# Designing a minibinder against a Musca odorant-binding protein

The target was general odorant-binding protein 57c-like, from Musca.

Target sequence: MHFLKIVFIIVTAAALTKAKTFAEVTHNKCRRMYGLSDNETTTMTNLLATIPNDIDVRYKCYMHCIMIGWGHLDEDGRFRIEWIKEDQHLSEDHLKVLENCIERHNGIDDQCEYVFTTTICAMEGYKDLE

Starting binder: MTPGERLIREVERKLKQLSPNSSLEEIRRVIQEMEDLVDSVDESEISPEQAKYLERLFSIAEFFEFMRELDEALQ

The two are predicted to dock like this:
Amino acid sequence: MHFLKIVFIIVTAAALTKAKTFAEVTHNKCRRMYGLSDNETTTMTNLLATIPNDIDVRYKCYMHCIMIGWGHLDEDGRFRIEWIKEDQHLSEDHLKVLENCIERHNGIDDQCEYVFTTTICAMEGYKDLE
Amino acid sequence: MTPGERLIREVERKLKQLSPNSSLEEIRRVIQEMEDLVDSVDESEISPEQAKYLERLFSIAEFFEFMRELDEALQ
């Protein structure tokens, strides 16, 4: 009895949250595709604590999957820099960092590694911008 | 201005408070505020095109959150 009431309440609450429904679809698809639990993707510390020397390749491919779902990659799996510029949510300095990272890592053939490495490059470059 | 158009402007204004350098706590707070704004508007007032654009705005904020989570995990 209690479990059925709990499930009903959870389903009803989820149906009332429109924004979470839109955002969570891509994450849920990508988590299932690469065998990642909800906790693993929402708590990066737990994932890294179980990977002694490297970021798990499943996580790199999860990153690639969500970038596809968000429309950030073209048909060749490369960042759509022109599209990112149109969003106007990155400053000119952030865009220059991202463009530099894309150019530096454009030779990486593995699309999961490409996305991961380029993102790390941008994240490190952003630290210099404050 | 329609309620959907007003919603988009308010969500955009919230998103502009963030950058890739924002703290994880600030990013999560702003995402919650964006969610609250969307939930305050009736679904009939949001066109399919507006919903797609809102999804994109959320994806930008979630990418900032993701980058900060990754950075903290690698420290």
């Amino acid at each position: 009895m209690h479990f059925l009431k709990i499930v009903f309440i959870i389903v009803t609450a989820a149906a009332l949250t429109k924004a979470k429904t839109f955002a969570e679809v891509t994450h849920n698809k990508c988590r299932r595709m690469y065998g990642l639990s909800d906790n693993e993707t929402t708590t990066m510390t737990n994932l890294l604590a179980t990977i002694p020397n490297d970021i798990d390749v499943r996580y790199k491919c999860y990153m690639h999957c969500i970038m596809i779902g968000w429309g950030h990659l073209d048909e060749d799996g490369r960042f759509r820099i022109e599209w990112i510029k149109e969003d106007q949510h990155l400053s000119e300095d952030h865009l220059k960092v991202l463009e530099n990272c894309i150019e530096r890592h454009n030779g990486i053939d593995d699309q999961c590694e490409y996305v991961f490495t380029t993102t790390i490059c941008a994240m490190e470059g952003y630290k210099d911008l404050e | 201005m329609t309620p959907g158009e007003r919603l988009i402007r308010e969500v955009e204004r919230k998103l502009k408070q963030l950058s890739p350098n924002s703290s994880l706590e600030e990013i999560r707070r702003v995402i919650q505020e964006m969610e609250d704004l969307v939930d305050s508007v009736d679904e009939s007032e949001i066109s399919p095109e507006q919903a797609k654009y809102l999804e994109r705005l959320f994806s930008i904020a979630e990418f900032f959150e993701f980058m900060r989570e990754l950075d903290e995990a690698l420290q």

All structures and outcomes described here were predicted by computation, and none was measured experimentally.

## The binder's loops and helix 3

Round 1 introduced P20L+V41D into two binder loops, and the design ranked far worse than the start. P20 had rested against target L90, H94 and Y126, while the backbone of V41 had hydrogen-bonded to target K18. The variant had no reliable binding pose. Losing proline's rigidity may have mattered, but the edits could not be separated.

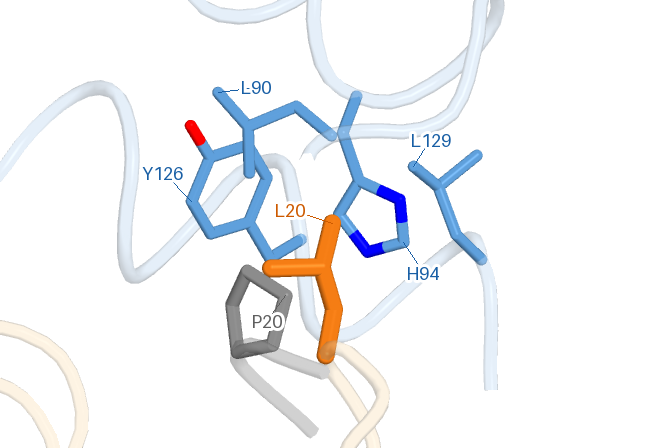
P20L overlaid on the earlier pose near target L90, H94 and Y126, with the old side chain gray, the new one orange and target residues blue. Each close-up shows one of several predicted models, with close polar atoms joined by dashes; the text goes by what most predictions agree on, which may be fewer bonds.

Round 2 tested R56L in helix 3, which was predicted to diminish binding sharply. The arginine had lain against target W83, hydrogen-bonded to its backbone and formed a salt bridge with target D87. Leucine can supply neither polar interaction, which probably explained why no convincing complex emerged.

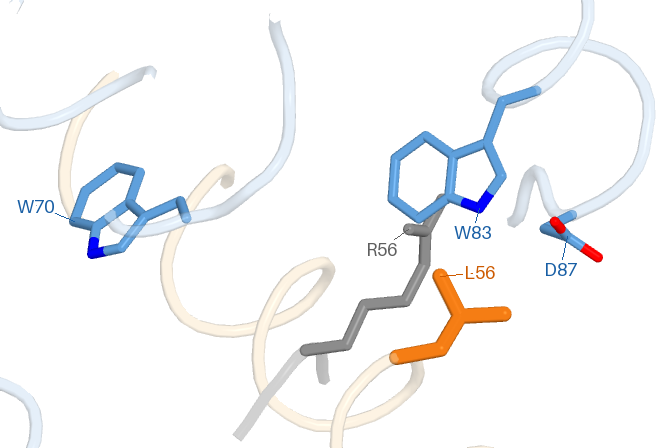
R56L beside target W70, W83 and D87.

With F66K in round 3, the modelled interface deteriorated severely. This helix 3 phenylalanine had packed against target M63, and the lysine variant could not be placed with confidence. A charge was presumably costly on so nonpolar a surface.

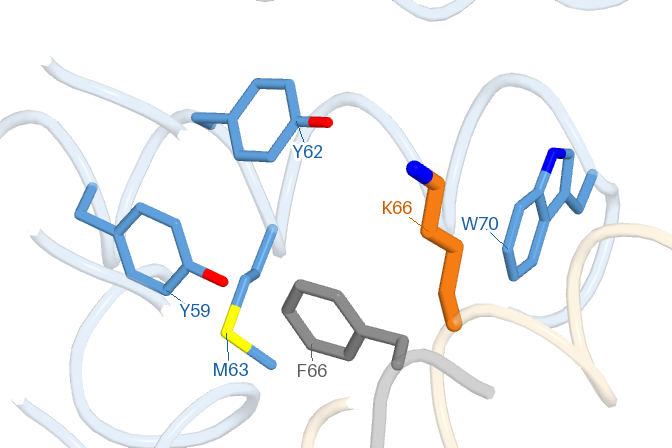
F66K among target Y59, Y62, M63 and W70.

Round 4 made R56K, which ranked better and became the current lead. Lysine preserved the interactions with target W83 and the salt bridge to D87, and also packed against D87. Elsewhere, binder S59 gained a hydrogen bond to target H72, while binder L74 lost touch with target I55. Set beside R56L, this suggested that the site favored a positive charge, with lysine fitting better.

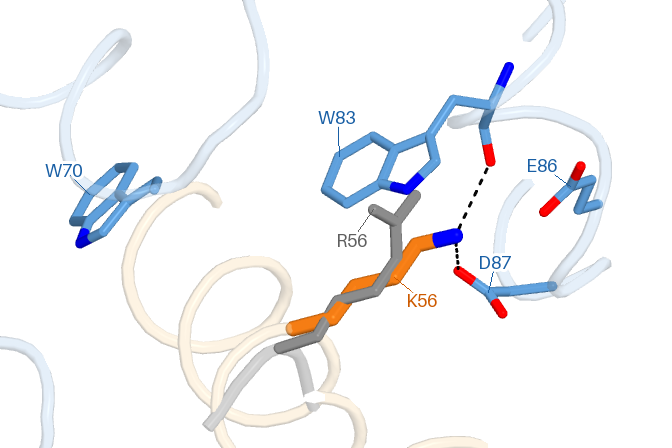
R56K beside target W83, E86 and D87.

In round 5, E43V+E55A+K56R ranked far below the current lead. Binder loop residue E43 had touched target K18, and E55 in helix 3 had touched target F22. Restoring arginine undid the previous edit, but the start had docked with that residue, so the loss of a credible pose probably involved the other edits.

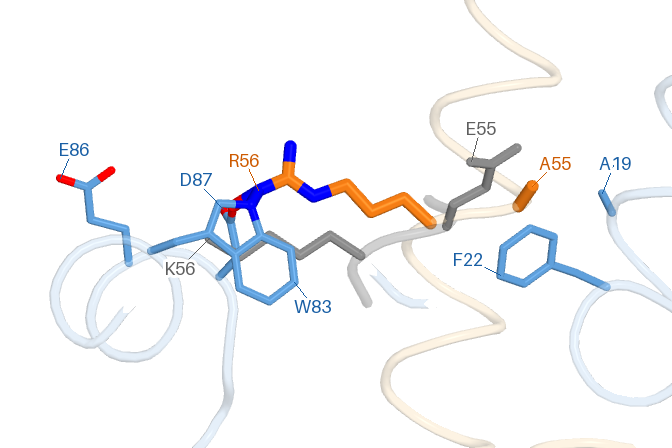
K56R and E55A with target F22, W83 and D87.

## Contacts around target F22 and M123

Round 6, E55K+L74R, gave what was expected to be a weaker binder. K55 still lay against target F22. Near the end of helix 3, L74 had only grazed target L48, I120 and M123, whereas arginine packed on L48 and A49 and formed a salt bridge with target E124. However, binder L70 exchanged target I120 for L48, and binder F66 and K56 lost packing against target M44 and D87, respectively. These shifts may have outweighed the new salt bridge.

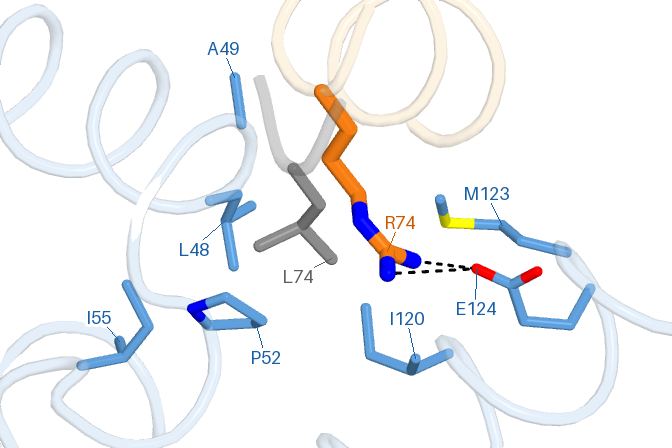
L74R near target L48, A49 and E124.

M67V alone, in round 7, left predicted affinity much lower. The methionine had reached from helix 3 to target T119, M123 and Y126, and no dependable pose remained without it. In this setting, the shorter, branched valine may have left that patch underfilled.

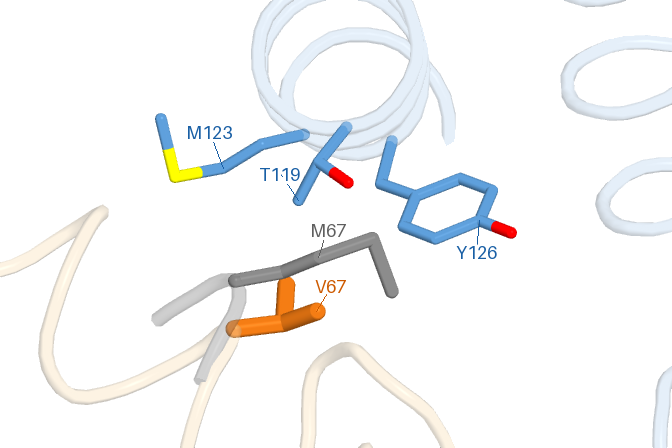
M67V facing target T119, M123 and Y126.

Round 8 combined S19Q+E43D+E55M and ranked far worse. Binder loop residue S19 had merely brushed target H94, while E43 and E55 had contacted target K18 and F22. The variant's placement was uncertain, and these modest contacts offered no clear explanation.

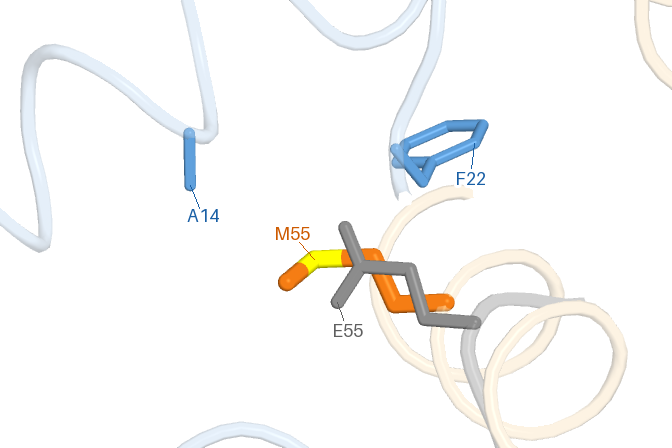
E55M near target A14 and F22.

The modelled interface also deteriorated badly in round 9, with L15M+L70E. L15, in helix 1, had packed against target H89, and L70, in helix 3, against target M44, I120 and M123. Putting a carboxylate among those hydrophobic residues was a plausible reason that no trustworthy pose was found, although L15M may have contributed.

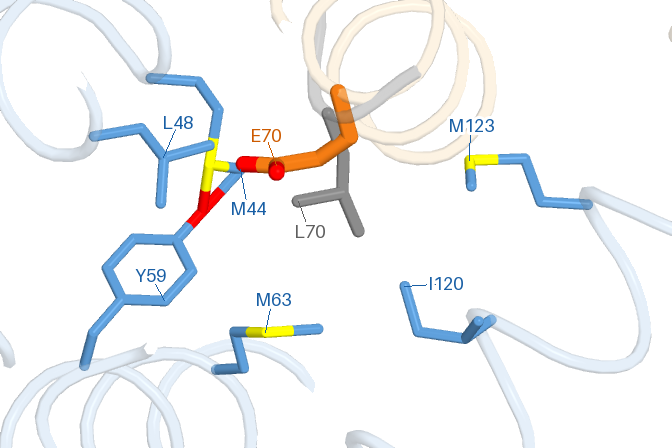
L70E overlaid on the earlier pose near target M44, I120 and M123.

## The surface around target W70 and H89

Round 10 brought E33Q+E55K+L57M, which was predicted to boost binding and became the current lead. Position 33, in helix 2, had no consistent target contact in either form. K55 and M57 kept their predecessors' packing against target F22 and H89, respectively. The gains lay nearby: binder Y53 packed on target D87 and hydrogen-bonded to H89, and binder S59 packed on target H72, although binder K56 lost its packing on D87. Helix 3 may have settled differently, but no single edit could be credited.

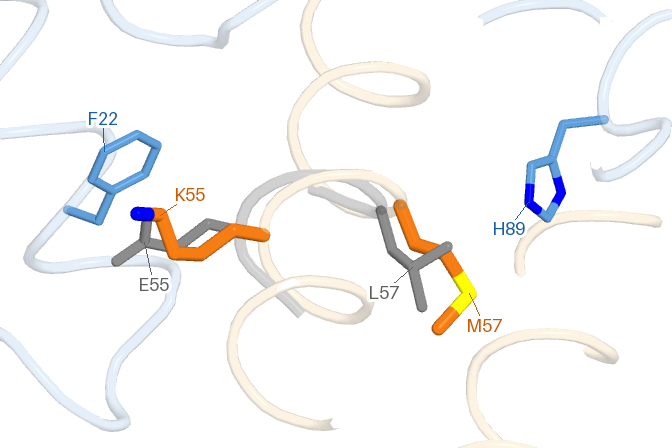
E55K and L57M with target F22 and H89.

P20G+I60V+E62F ranked far worse in round 11. Glycine gave up the proline's packing on target L90, H94 and Y126, making only a backbone hydrogen bond to H94. Its neighbor, binder N21, lost hydrogen bonds to target H94 and Y126, and binder Y53 lost its bond to target H89. In helix 3, V60 still touched target H89, and F62 retained target W70 while adding A23. A loosened loop may have cost more than the added packing returned.

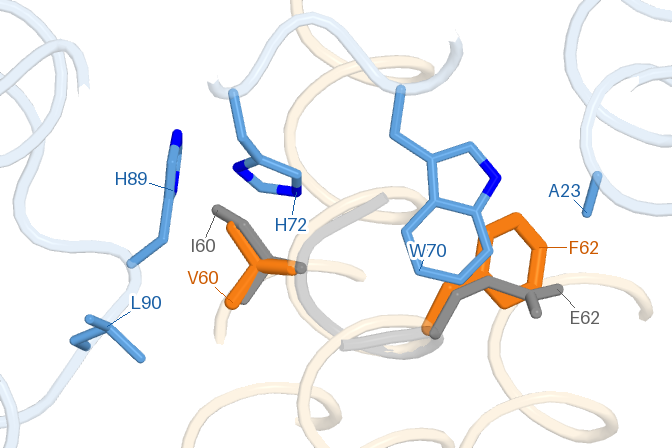
E62F and I60V near target A23, W70 and H89.

Round 12, E43D+K55Q+L74I, left predicted affinity essentially unchanged, and the current lead was retained. Binder E43 had no persistent contact in that lead, whereas aspartate touched target L16 and formed a salt bridge with K18. Q55 stayed against target F22, and I74, like leucine, only skimmed target I120 and M123. Possibly offsetting the gain, binder D71 approached the like-charged target E124, and binder L70 lost target L48.

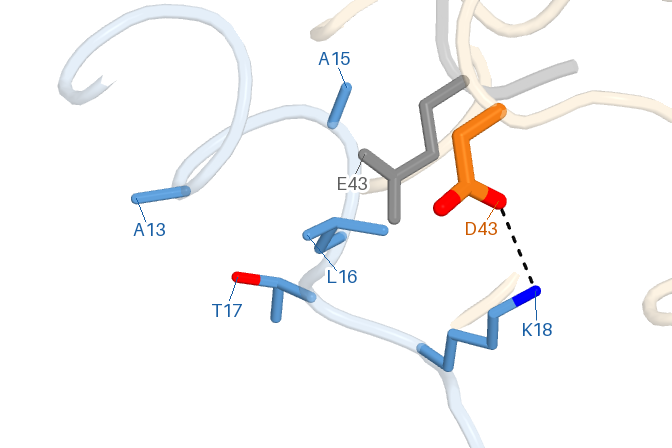
E43D near target L16 and K18.

In round 13, L15A+K56V was expected to be a much weaker binder. Alanine shortened the side chain that had met target H89, and valine removed the amine suited to target D87 and the W83 backbone. The absence of a reliable pose echoed R56L, although the two edits were not tested apart.

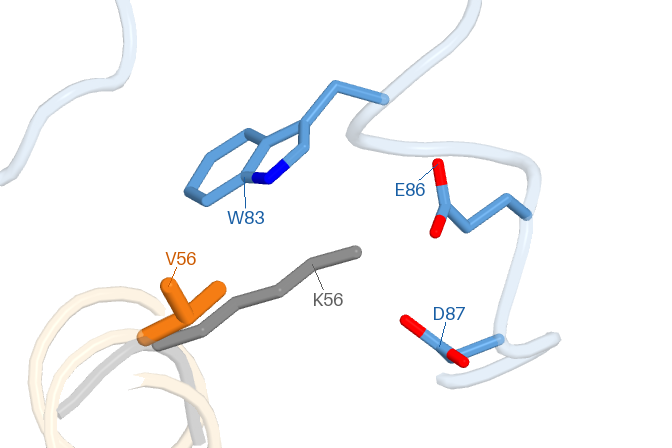
K56V overlaid on the earlier pose beside target W83, E86 and D87.

Round 14 altered helix 3 with F63P+F66L+E69D, and the ranking fell steeply. Binder F63 had packed on target M67, W70 and H72, and binder F66 on target M44, M63 and I66, while binder E69 had scarcely reached target M44 and T45. No convincing complex was modelled, plausibly because two aromatic rings were removed and proline disrupted the helix.

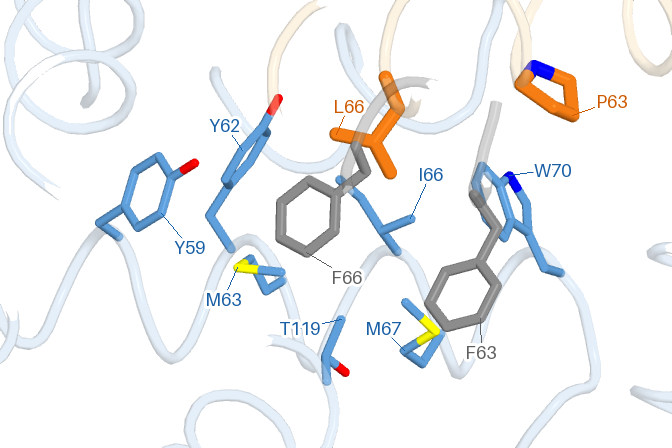
F66L and F63P near target M63, I66, M67 and W70.

## The two ends of helix 3

With M67V+L74M in round 15, the modelled interface improved, and this design became the current lead. Binder M67 had by then contacted only target Y126, whereas valine met both M123 and Y126. M74 replaced leucine's glancing contacts with packing on target L48, A49 and M123. Farther away, binder V38 and L54 gained target F22, and binder V41 gained a backbone hydrogen bond to target K18, though binder P20, E35 and F66 each lost some packing. Since M67V alone had fared poorly in round 7, valine's suitability apparently depended on M74, the round 10 edits, or both.

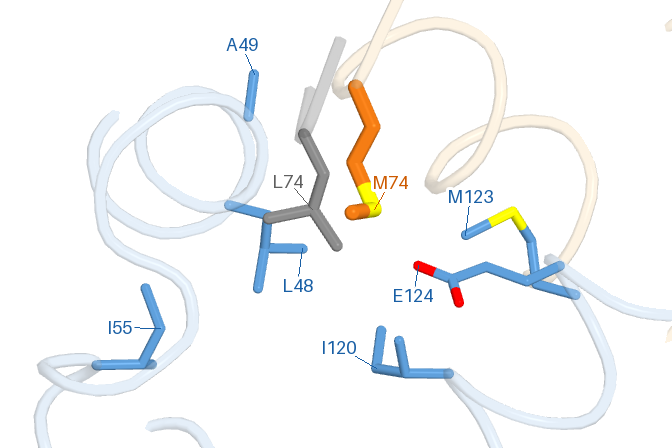
L74M near target L48, A49 and M123.

Round 16 tested Y53G, for which predicted affinity was lower. Glycine made no lasting target contact, forfeiting the tyrosine's packing on target D87 and hydrogen bond to H89. Binder V38, D39 and F58 also lost contacts with target F22, A19 and A23, respectively, despite small additions elsewhere. Both the missing ring and glycine's poor helix propensity may have contributed.

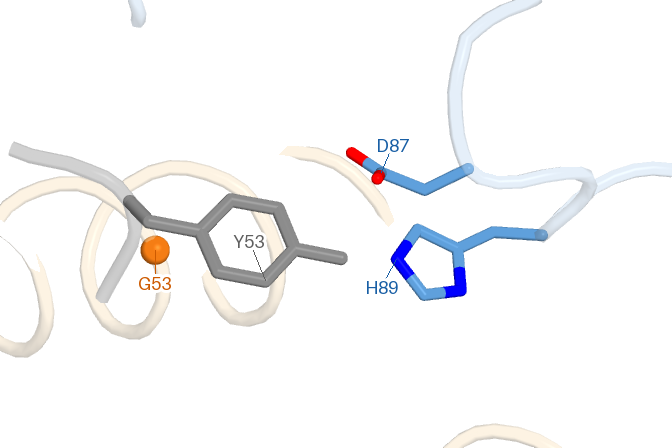
Y53G beside target D87 and H89.

## The interface as a whole

The best design came from round 15 and carried E33Q+E55K+R56K+L57M+M67V+L74M. It ranked far better than the start, with a confidently predicted interface.

Final binder: MTPGERLIREVERKLKQLSPNSSLEEIRRVIQQMEDLVDSVDESEISPEQAKYLKKMFSIAEFFEFVRELDEAMQ

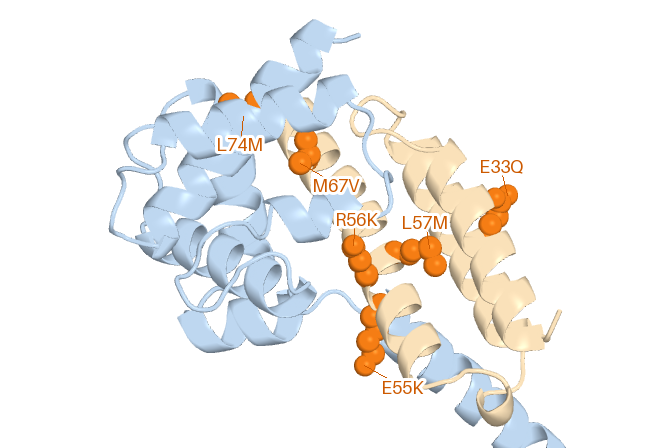
The final complex, with the target pale blue, the binder pale orange and side chains differing from the start as orange spheres.

The predictions favored a binder that engaged this target mainly through helix 3. The clearest preferences were lysine at binder position 56, facing target W83, E86 and D87, and tyrosine at 53, beside target H89. The best design also kept phenylalanines at 63 and 66 against the target's M63–W70 surface, and the binder's P20–N21 loop against target H94 and Y126. Nonpolar residues were favored at binder positions 67, 70 and 74, around target L48, M123 and Y126, with valine at 67 succeeding only in a design that also had M74. Position 55 could meet target F22 with glutamate, lysine or glutamine.

The predictions argued against a nonpolar residue at binder position 56, lysine at 66 and glycine at 53. On the less direct evidence of combined edits, they also disfavored charges at 70 or 74, proline within helix 3 and replacement of P20. A new salt bridge was no guarantee of higher predicted affinity when packing was lost elsewhere.